# Substitutions in a minibinder against a Helicobacter ferredoxin-type protein

The target is a 4Fe-4S ferredoxin-type domain-containing protein from Helicobacter.

Target sequence: MQKRGGIFGVFSATFGRKADFIPLPYVKNLHALHKCAQCEGKCATSCPEHIIIKNANSTPYLNFMIAGCVFCEQCAHACQELWGDEAPLEIVHTQQPSAIAAKVSIDPLTCLAWQKTLCMSCKDACGENAVIFSGGLYPEIDLGRCSACGLCYARCPSFSITIKGTLT

Starting binder sequence: NKIRRQFLIFKYLLKKNYRYRQRAILRRIRYYKAKKNGKLYTVDKRRLKTLKRRYKRQLKRHYKQFRRRL

Predicted starting complex, target first:
Amino acid sequence: MQKRGGIFGVFSATFGRKADFIPLPYVKNLHALHKCAQCEGKCATSCPEHIIIKNANSTPYLNFMIAGCVFCEQCAHACQELWGDEAPLEIVHTQQPSAIAAKVSIDPLTCLAWQKTLCMSCKDACGENAVIFSGGLYPEIDLGRCSACGLCYARCPSFSITIKGTLT
Amino acid sequence: NKIRRQFLIFKYLLKKNYRYRQRAILRRIRYYKAKKNGKLYTVDKRRLKTLKRRYKRQLKRHYKQFRRRL
């Protein structure tokens, strides 16, 4: 589960401003992750964005506080180099919106744009053109385009982006 | 004046948010230095620079948007 943003995150947690647990990209399925308990976590050390958190005896997860996923596949390659065909991470070359099993949404109660302060931070961060401004001022996430990369979370000035893992 | 107030609110919140994220990186930098983890120390030093650049770009772009509306 992604942390609530340290000590300051605790003070602002009343409106769902925290990211939920977010699985790594390329996860085969939930069962495949059991191997992570006995793994040293080369996925985390190989990530050039350093968004992968791997604690001892735990399943790794993504933290988007500073950066997002650029889908470089390095974590999957490191995982497959160690585990071969049994690796929890598998690169599937299909046309899907995201290799990350997560849903991204915007909290309208805290979003500056929804509260009538001009803000385009999430749109500026998005490389998938998934941030749609209804009526020109009110952003929403087009889930058909969104890659769940987390870049918008990294740049939201009011912590109004919610990312929830959907892995089953 | 309504637009100017909106920009001042945005500027304040963006700076507060930037400092919150900056402090998170700085804590990690101190931890990696104490653990003598030179690789992750160097990465987080680079990320501190990236965070500052992104903050300045966000502020500049939004200032430009507010100026258009004044």
């Amino acid at each position: 589960m992604q942390k609530r943003g340290g000590i300051f995150g605790v003070f602002s947690a009343t409106f769902g401003r925290k990211a939920d647990f977010i699985p790594l990209p390329y996860v085969k399925n939930l069962h495949a992750l059991h191997k992570c308990a006995q793994c040293e976590g080369k996925c985390a050390t190989s990530c050039p964005e350093h968004i992968i958190i791997k604690n001892a005896n735990s399943t790794p997860y993504l933290n988007f506080m500073i950066a997002g996923c650029v889908f470089c596949e390095q974590c999957a390659h490191a995982c497959q180099e160690l585990w071969g065909d049994e690796a929890p991470l598998e690169i599937v070359h299909t046309q899907q919106p995201s290799a990350i099993a997560a849903k991204v949404s915007i909290d309208p109660l805290t979003c500056l744009a929804w509260q009538k302060t001009l803000c385009m931070s999430c749109k500026d961060a998005c490389g998938e053109n998934a941030v749609i401004f209804s009526g020109g001022l009110y952003p929403e996430i087009d889930l058909g385009r969104c890659s769940a990369c987390g870049l918008c979370y990294a740049r939201c000035p009011s912590f109004s982006i919610t990312i929830k893992g959907t892995l089953t | 004046n309504k637009i100017r107030r909106q920009f001042l609110i945005f500027k304040y919140l963006l700076k507060k948010n930037y400092r919150y994220r900056q402090r998170a990186i700085l804590r990690r930098i101190r931890y990696y230095k104490a653990k003598k983890n030179g690789k992750l120390y160097t990465v987080d030093k680079r990320r501190l620079k990236t965070l500052k650049r992104r903050y300045k770009r966000q502020l500049k772009r939004h200032y430009k948007q507010f100026r258009r509306r004044l």

All structures and binding outcomes here are computed predictions, not measurements.

## Around the target's A154 and R155

The first step, R21S+R27V, seems to hurt predicted binding badly. In the starting design, our first template, R21 on helix 1 hydrogen-bonds to the backbone of target M65, Y153, A154 and C156, while binder R27 has no stable partner. The variant cannot be placed reliably. I suspect serine is too short to replace that arginine, though neither substitution is tested alone.

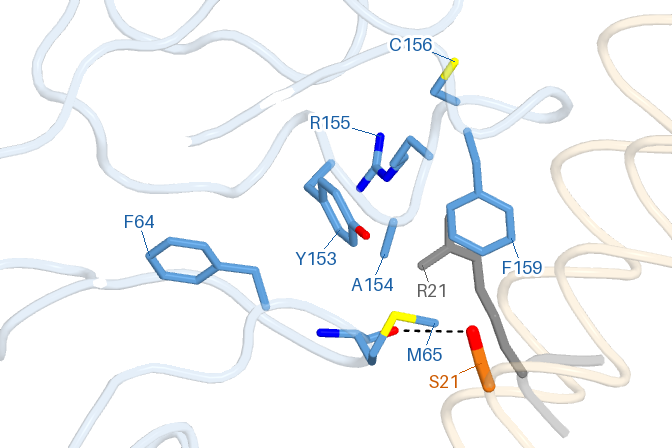
R21S near target M65, Y153, A154 and C156, with the old side chain gray, the new one orange and target residues blue. Here and below, any dashes link polar atoms that lie close in one sampled model; the discussion ignores those that don't recur across predictions.

The R54K+R61T variant is predicted to leave the binder less able to bind the target. On helix 2, R54 hydrogen-bonds to the backbone of target I66, and R61 forms a salt bridge with target D124. Neither replacement keeps its bond, and lysine leaves a positive charge near target R155, so the pair probably sacrifices interactions for little return.

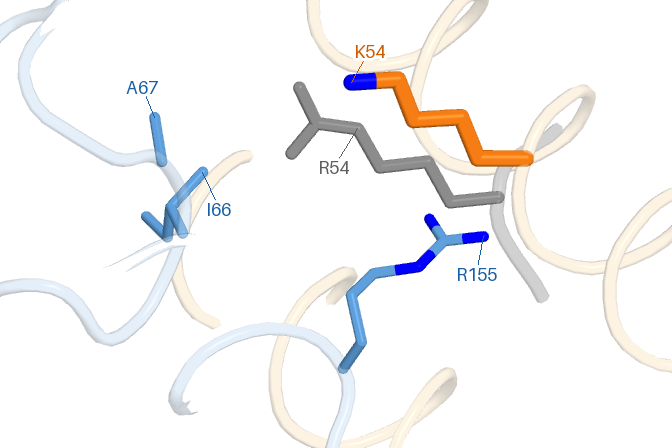
R54K beside target I66, A67 and R155.

Following N17H+R54E, computed binding is greatly enhanced. Binder N17 hydrogen-bonds to the backbone of target C156 and P157; histidine bonds to A154 and C156 and lies more broadly against that segment. Binder E54 turns a like-charge encounter with target R155 into a salt bridge, and binder R28 and D44 pick up target H50. Either substitution could drive the gain, and both enter the template.

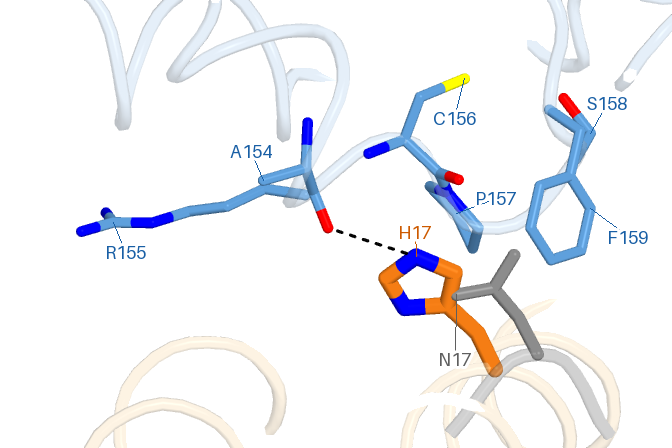
N17H against the target segment from A154 to F159.

## The target's E49 and H50 loop

Against the target, R28D+R47K makes for a worse binder in the prediction. Template R28 rests on target H50 and bonds to its backbone, whereas the short aspartate finds no lasting contact. Binder R47 pairs with target E49 and leans on I66; lysine manages only a hydrogen bond to the E49 backbone. Both losses plausibly loosen the hold on this loop.

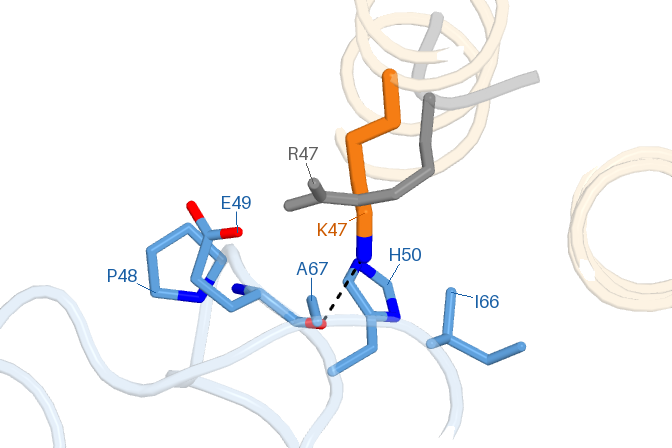
R47K with target E49, H50 and I66.

Modelled alone, R47N gives severely impaired binding. Asparagine merely grazes target E49 and H50, giving up the salt bridge and the packing on target I66, and binder R28 loses its bond to the H50 backbone. This step isolates position 47 and suggests that arginine's reach and charge matter here.

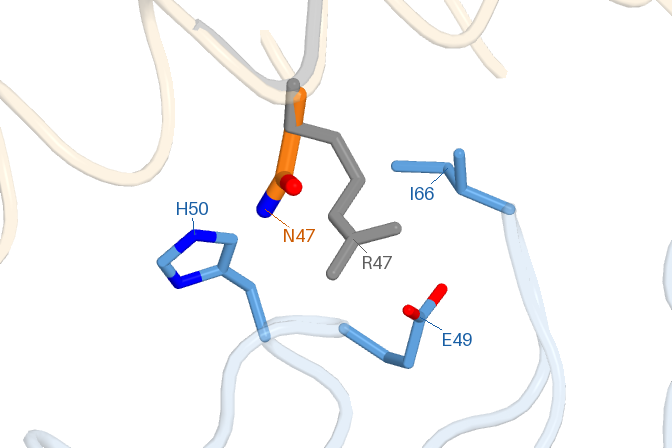
R47N near target E49, H50 and I66, with the old binder laid onto the new pose.

With L14M+L40Q installed, the binder is expected to prove inferior. Locally both look attractive: methionine settles on target P157, which leucine only brushes, and glutamine keeps the packing on target H50 while bonding to it and to the T45 backbone. Elsewhere, however, binder R21 and Q58 lose backbone bonds to target M65 and R155, respectively, which may outweigh the additions.

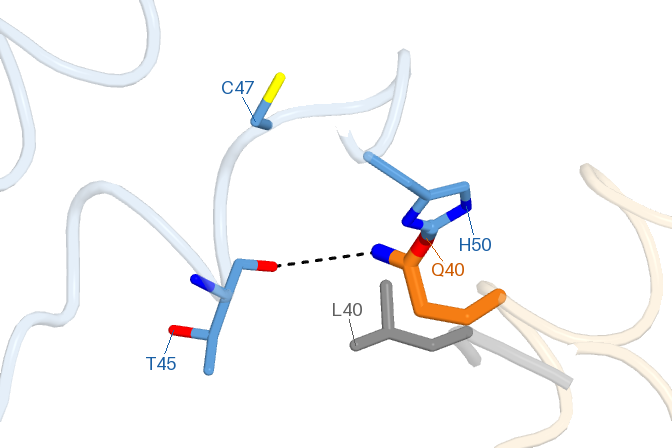
L40Q beside target T45, C47 and H50.

The L40V+V43L change seems to hurt modelled binding severely. Binder position 40 still rests on target H50, and position 43 still skims P48 and H50, so their own contacts explain little. The damage may be indirect: binder R28 loses its packing on target H50, D44 its bond to that residue, and R21 its bond to the target's M65 backbone.

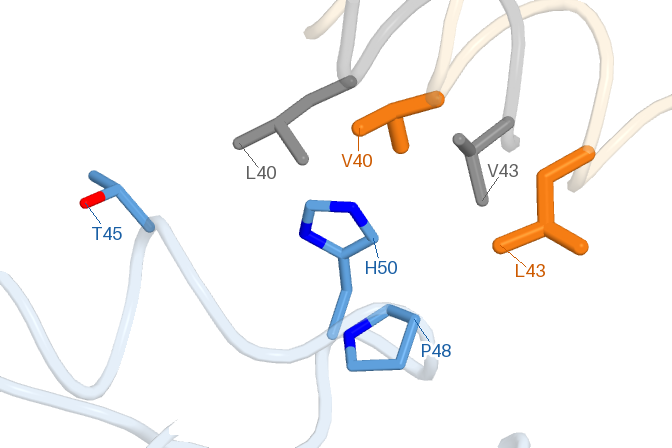
L40V+V43L facing target T45, P48 and H50.

## Helix 1 and its neighbours, from target L112 to I66

The L13I+E54L variant is predicted to be far less able to bind. Template L13 sits against target L112 and E54 pairs with target R155, but the variant has no trustworthy pose to compare. Leucine cannot make that salt bridge, and β-branched isoleucine is less comfortable in a helix; either could contribute.

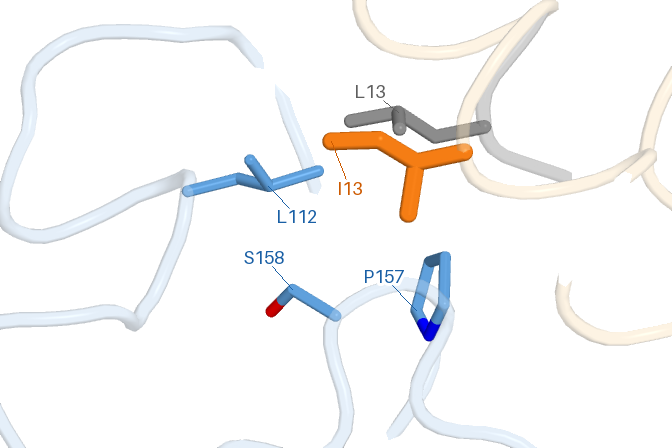
L13I near target L112, P157 and S158.

Following R21K, predicted binding is enhanced. Arginine bonds to the backbone of target M65, I66 and A154; lysine keeps only the A154 bond and lies against M65 and I66. Binder F10 and L14 gain packing on target P157, while E54 loses its packing on target R155. Perhaps the slimmer side chain lets helix 1 seat better, despite the lost hydrogen bonds. K21 joins the template.

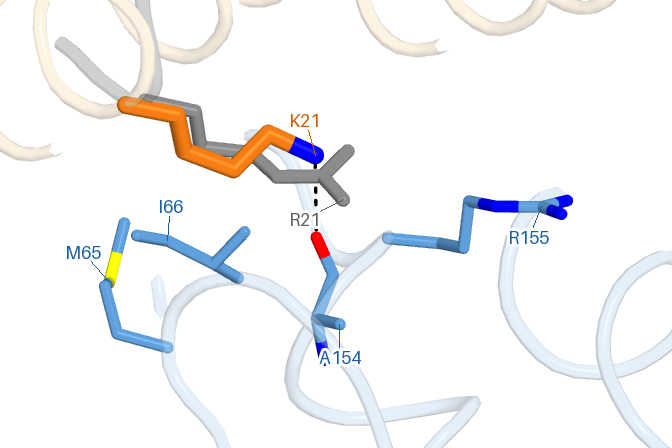
R21K among target M65, I66, A154 and R155.

Against the target, Q6G+R28Y is computed to make a much worse binder. Glycine gives up binder Q6's bond to the target's K116 backbone and most of its contact with T117, and may destabilize the helix. Binder Y28 abandons arginine's partner, target H50, for target I7, F8 and I66. The new hydrophobic contacts apparently cannot compensate for what the pair removes.

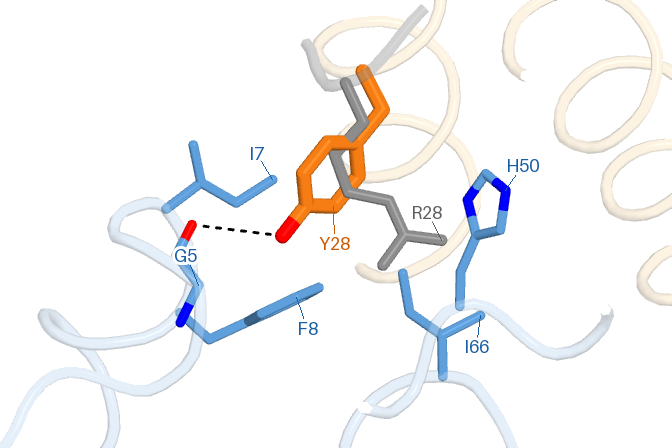
R28Y with target I7, F8, H50 and I66.

For A24F+F66Y, the model returns improved binding. Binder A24 touches target F8, whereas phenylalanine covers target M65 and I66, a good hydrophobic match. On helix 2, Y66 preserves the ring's contact with target L118 and adds a hydrogen bond to its backbone. The credit cannot be divided, and both substitutions pass into the template.

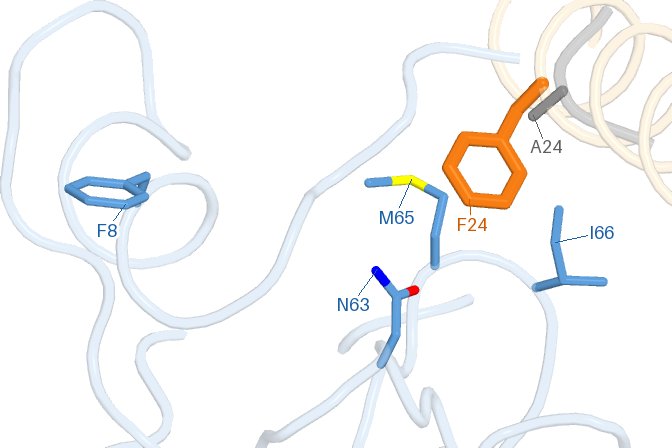
A24F beside target F8, N63, M65 and I66.

## The target's L118 loop and the wider binding face

With H62V+Q65L installed, the design is expected to be an inferior binder. Template H62 lies along target C119, M120 and S121 and bonds to the backbone of the latter two; valine, small and apolar, holds none of them. Binder position 65 shifts from target M120 to L118, and binder Q58 loses its bond to target S121. This stretch appears to prefer polar partners.

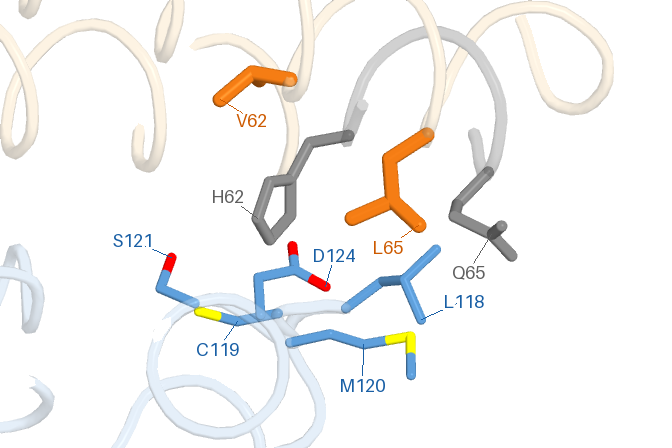
H62V+Q65L along target L118 to S121.

The R47Q+H62V change also seems to hurt predicted binding. Binder V62 again loses histidine's contacts. Glutamine at 47 keeps the packing on target I66 but, being neutral, trades the salt bridge with target E49 for a backbone bond. H62V is the common suspect in these two steps, although it never appears alone.

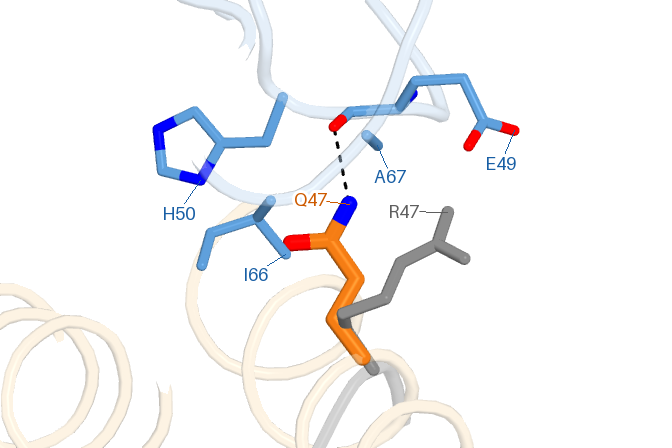
R47Q near target E49, H50 and I66.

The H17Y+K21L variant is predicted to leave the binder much less able to engage the target. Template H17 and K21 both bond to the backbone of target A154, and H17 also to C156. No dependable pose emerges for the variant, so I can only infer that tyrosine is too bulky or that leucine's inability to donate a side-chain hydrogen bond is costly.

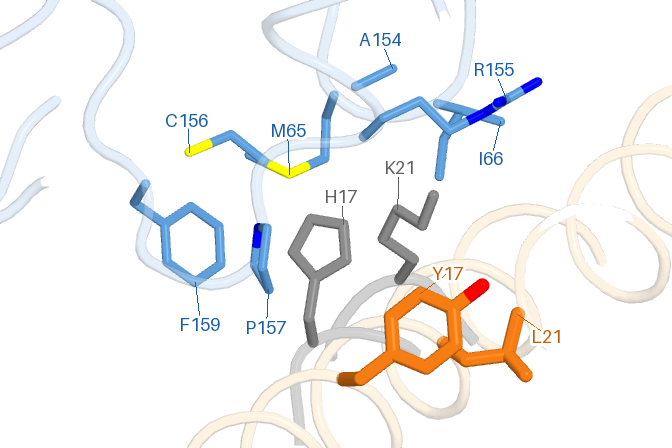
H17Y+K21L laid onto the earlier design's pose, near target I66, A154, C156 and F159.

Following R28H+Y66W, modelled binding is reduced. Binder H28 touches target I7 in place of arginine's bonds to target H50. Binder W66 spreads over target T117 and L118 but lacks tyrosine's backbone bond. Both substitutions exchange hydrogen bonding for packing, apparently at a loss.

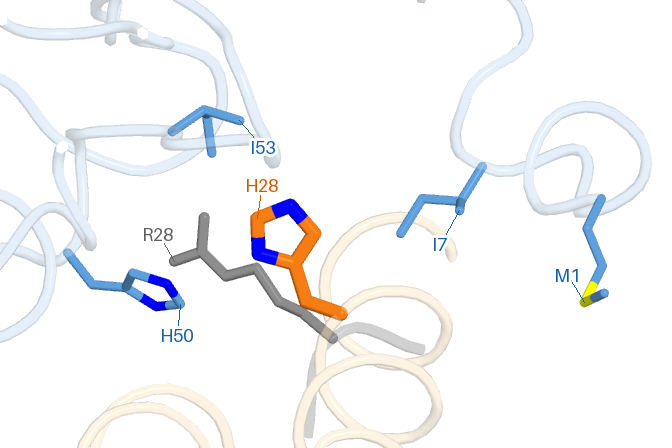
R28H with target I7, H50 and I53.

Against the target, Y66R makes for a worse predicted binder. Arginine scarcely reaches target L118, losing both the ring packing and the backbone bond, and binder H62 lets go of target C119 and M120. Tyrosine may therefore help hold its neighbour against the loop as well.

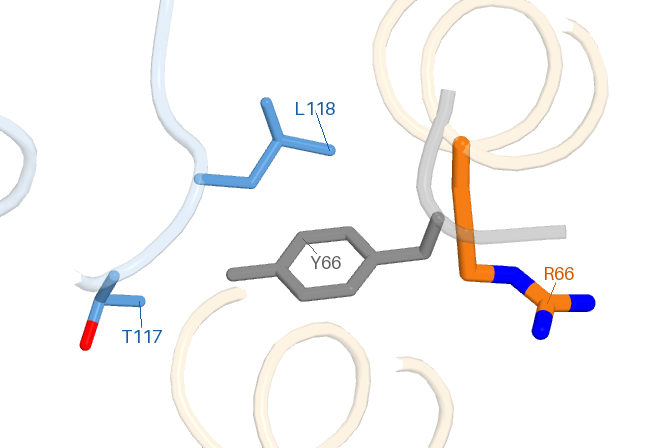
Y66R beside target T117 and L118.

## The whole interface

The best design is the last template, N17H+R21K+A24F+R54E+F66Y. It is predicted to bind far better than the start, with a confidently modelled interface.

Final sequence: NKIRRQFLIFKYLLKKHYRYKQRFILRRIRYYKAKKNGKLYTVDKRRLKTLKREYKRQLKRHYKQYRRRL

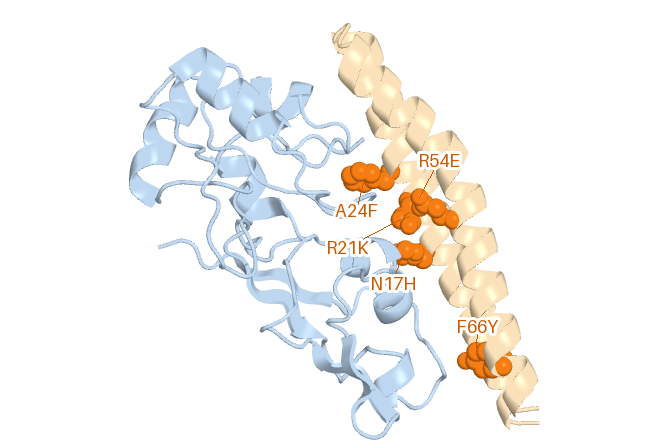
The final complex, with the target pale blue, the binder pale orange and side chains that differ from the start as orange spheres.

On binder helix 1, the predictions favor hydrogen-bond donors that reach the target's backbone around A154: histidine at 17 and lysine, ahead of arginine, at 21. Beside them, binder Y20, F24 and I25 supply hydrophobic cover for target M65, I66 and F159, while binder Q6, F10 and L13 meet target K116, C119 and L112.

At target E49 and H50, they favor long, positive arginines at binder 47 and 28, supported by L40, V43 and D44. Along target L118 to S121, they favor polar binder Q58 and H62, plus a ring that can hydrogen-bond at 66. Glutamate is the favored choice at binder 54, near target R155, though its salt bridge is not among the final design's contacts.

The predictions argue against shortening or neutralizing binder R47, removing the ring at 66, and combinations that trade polar anchors for hydrophobic bulk. Even the conservative pairing L40V+V43L is best avoided.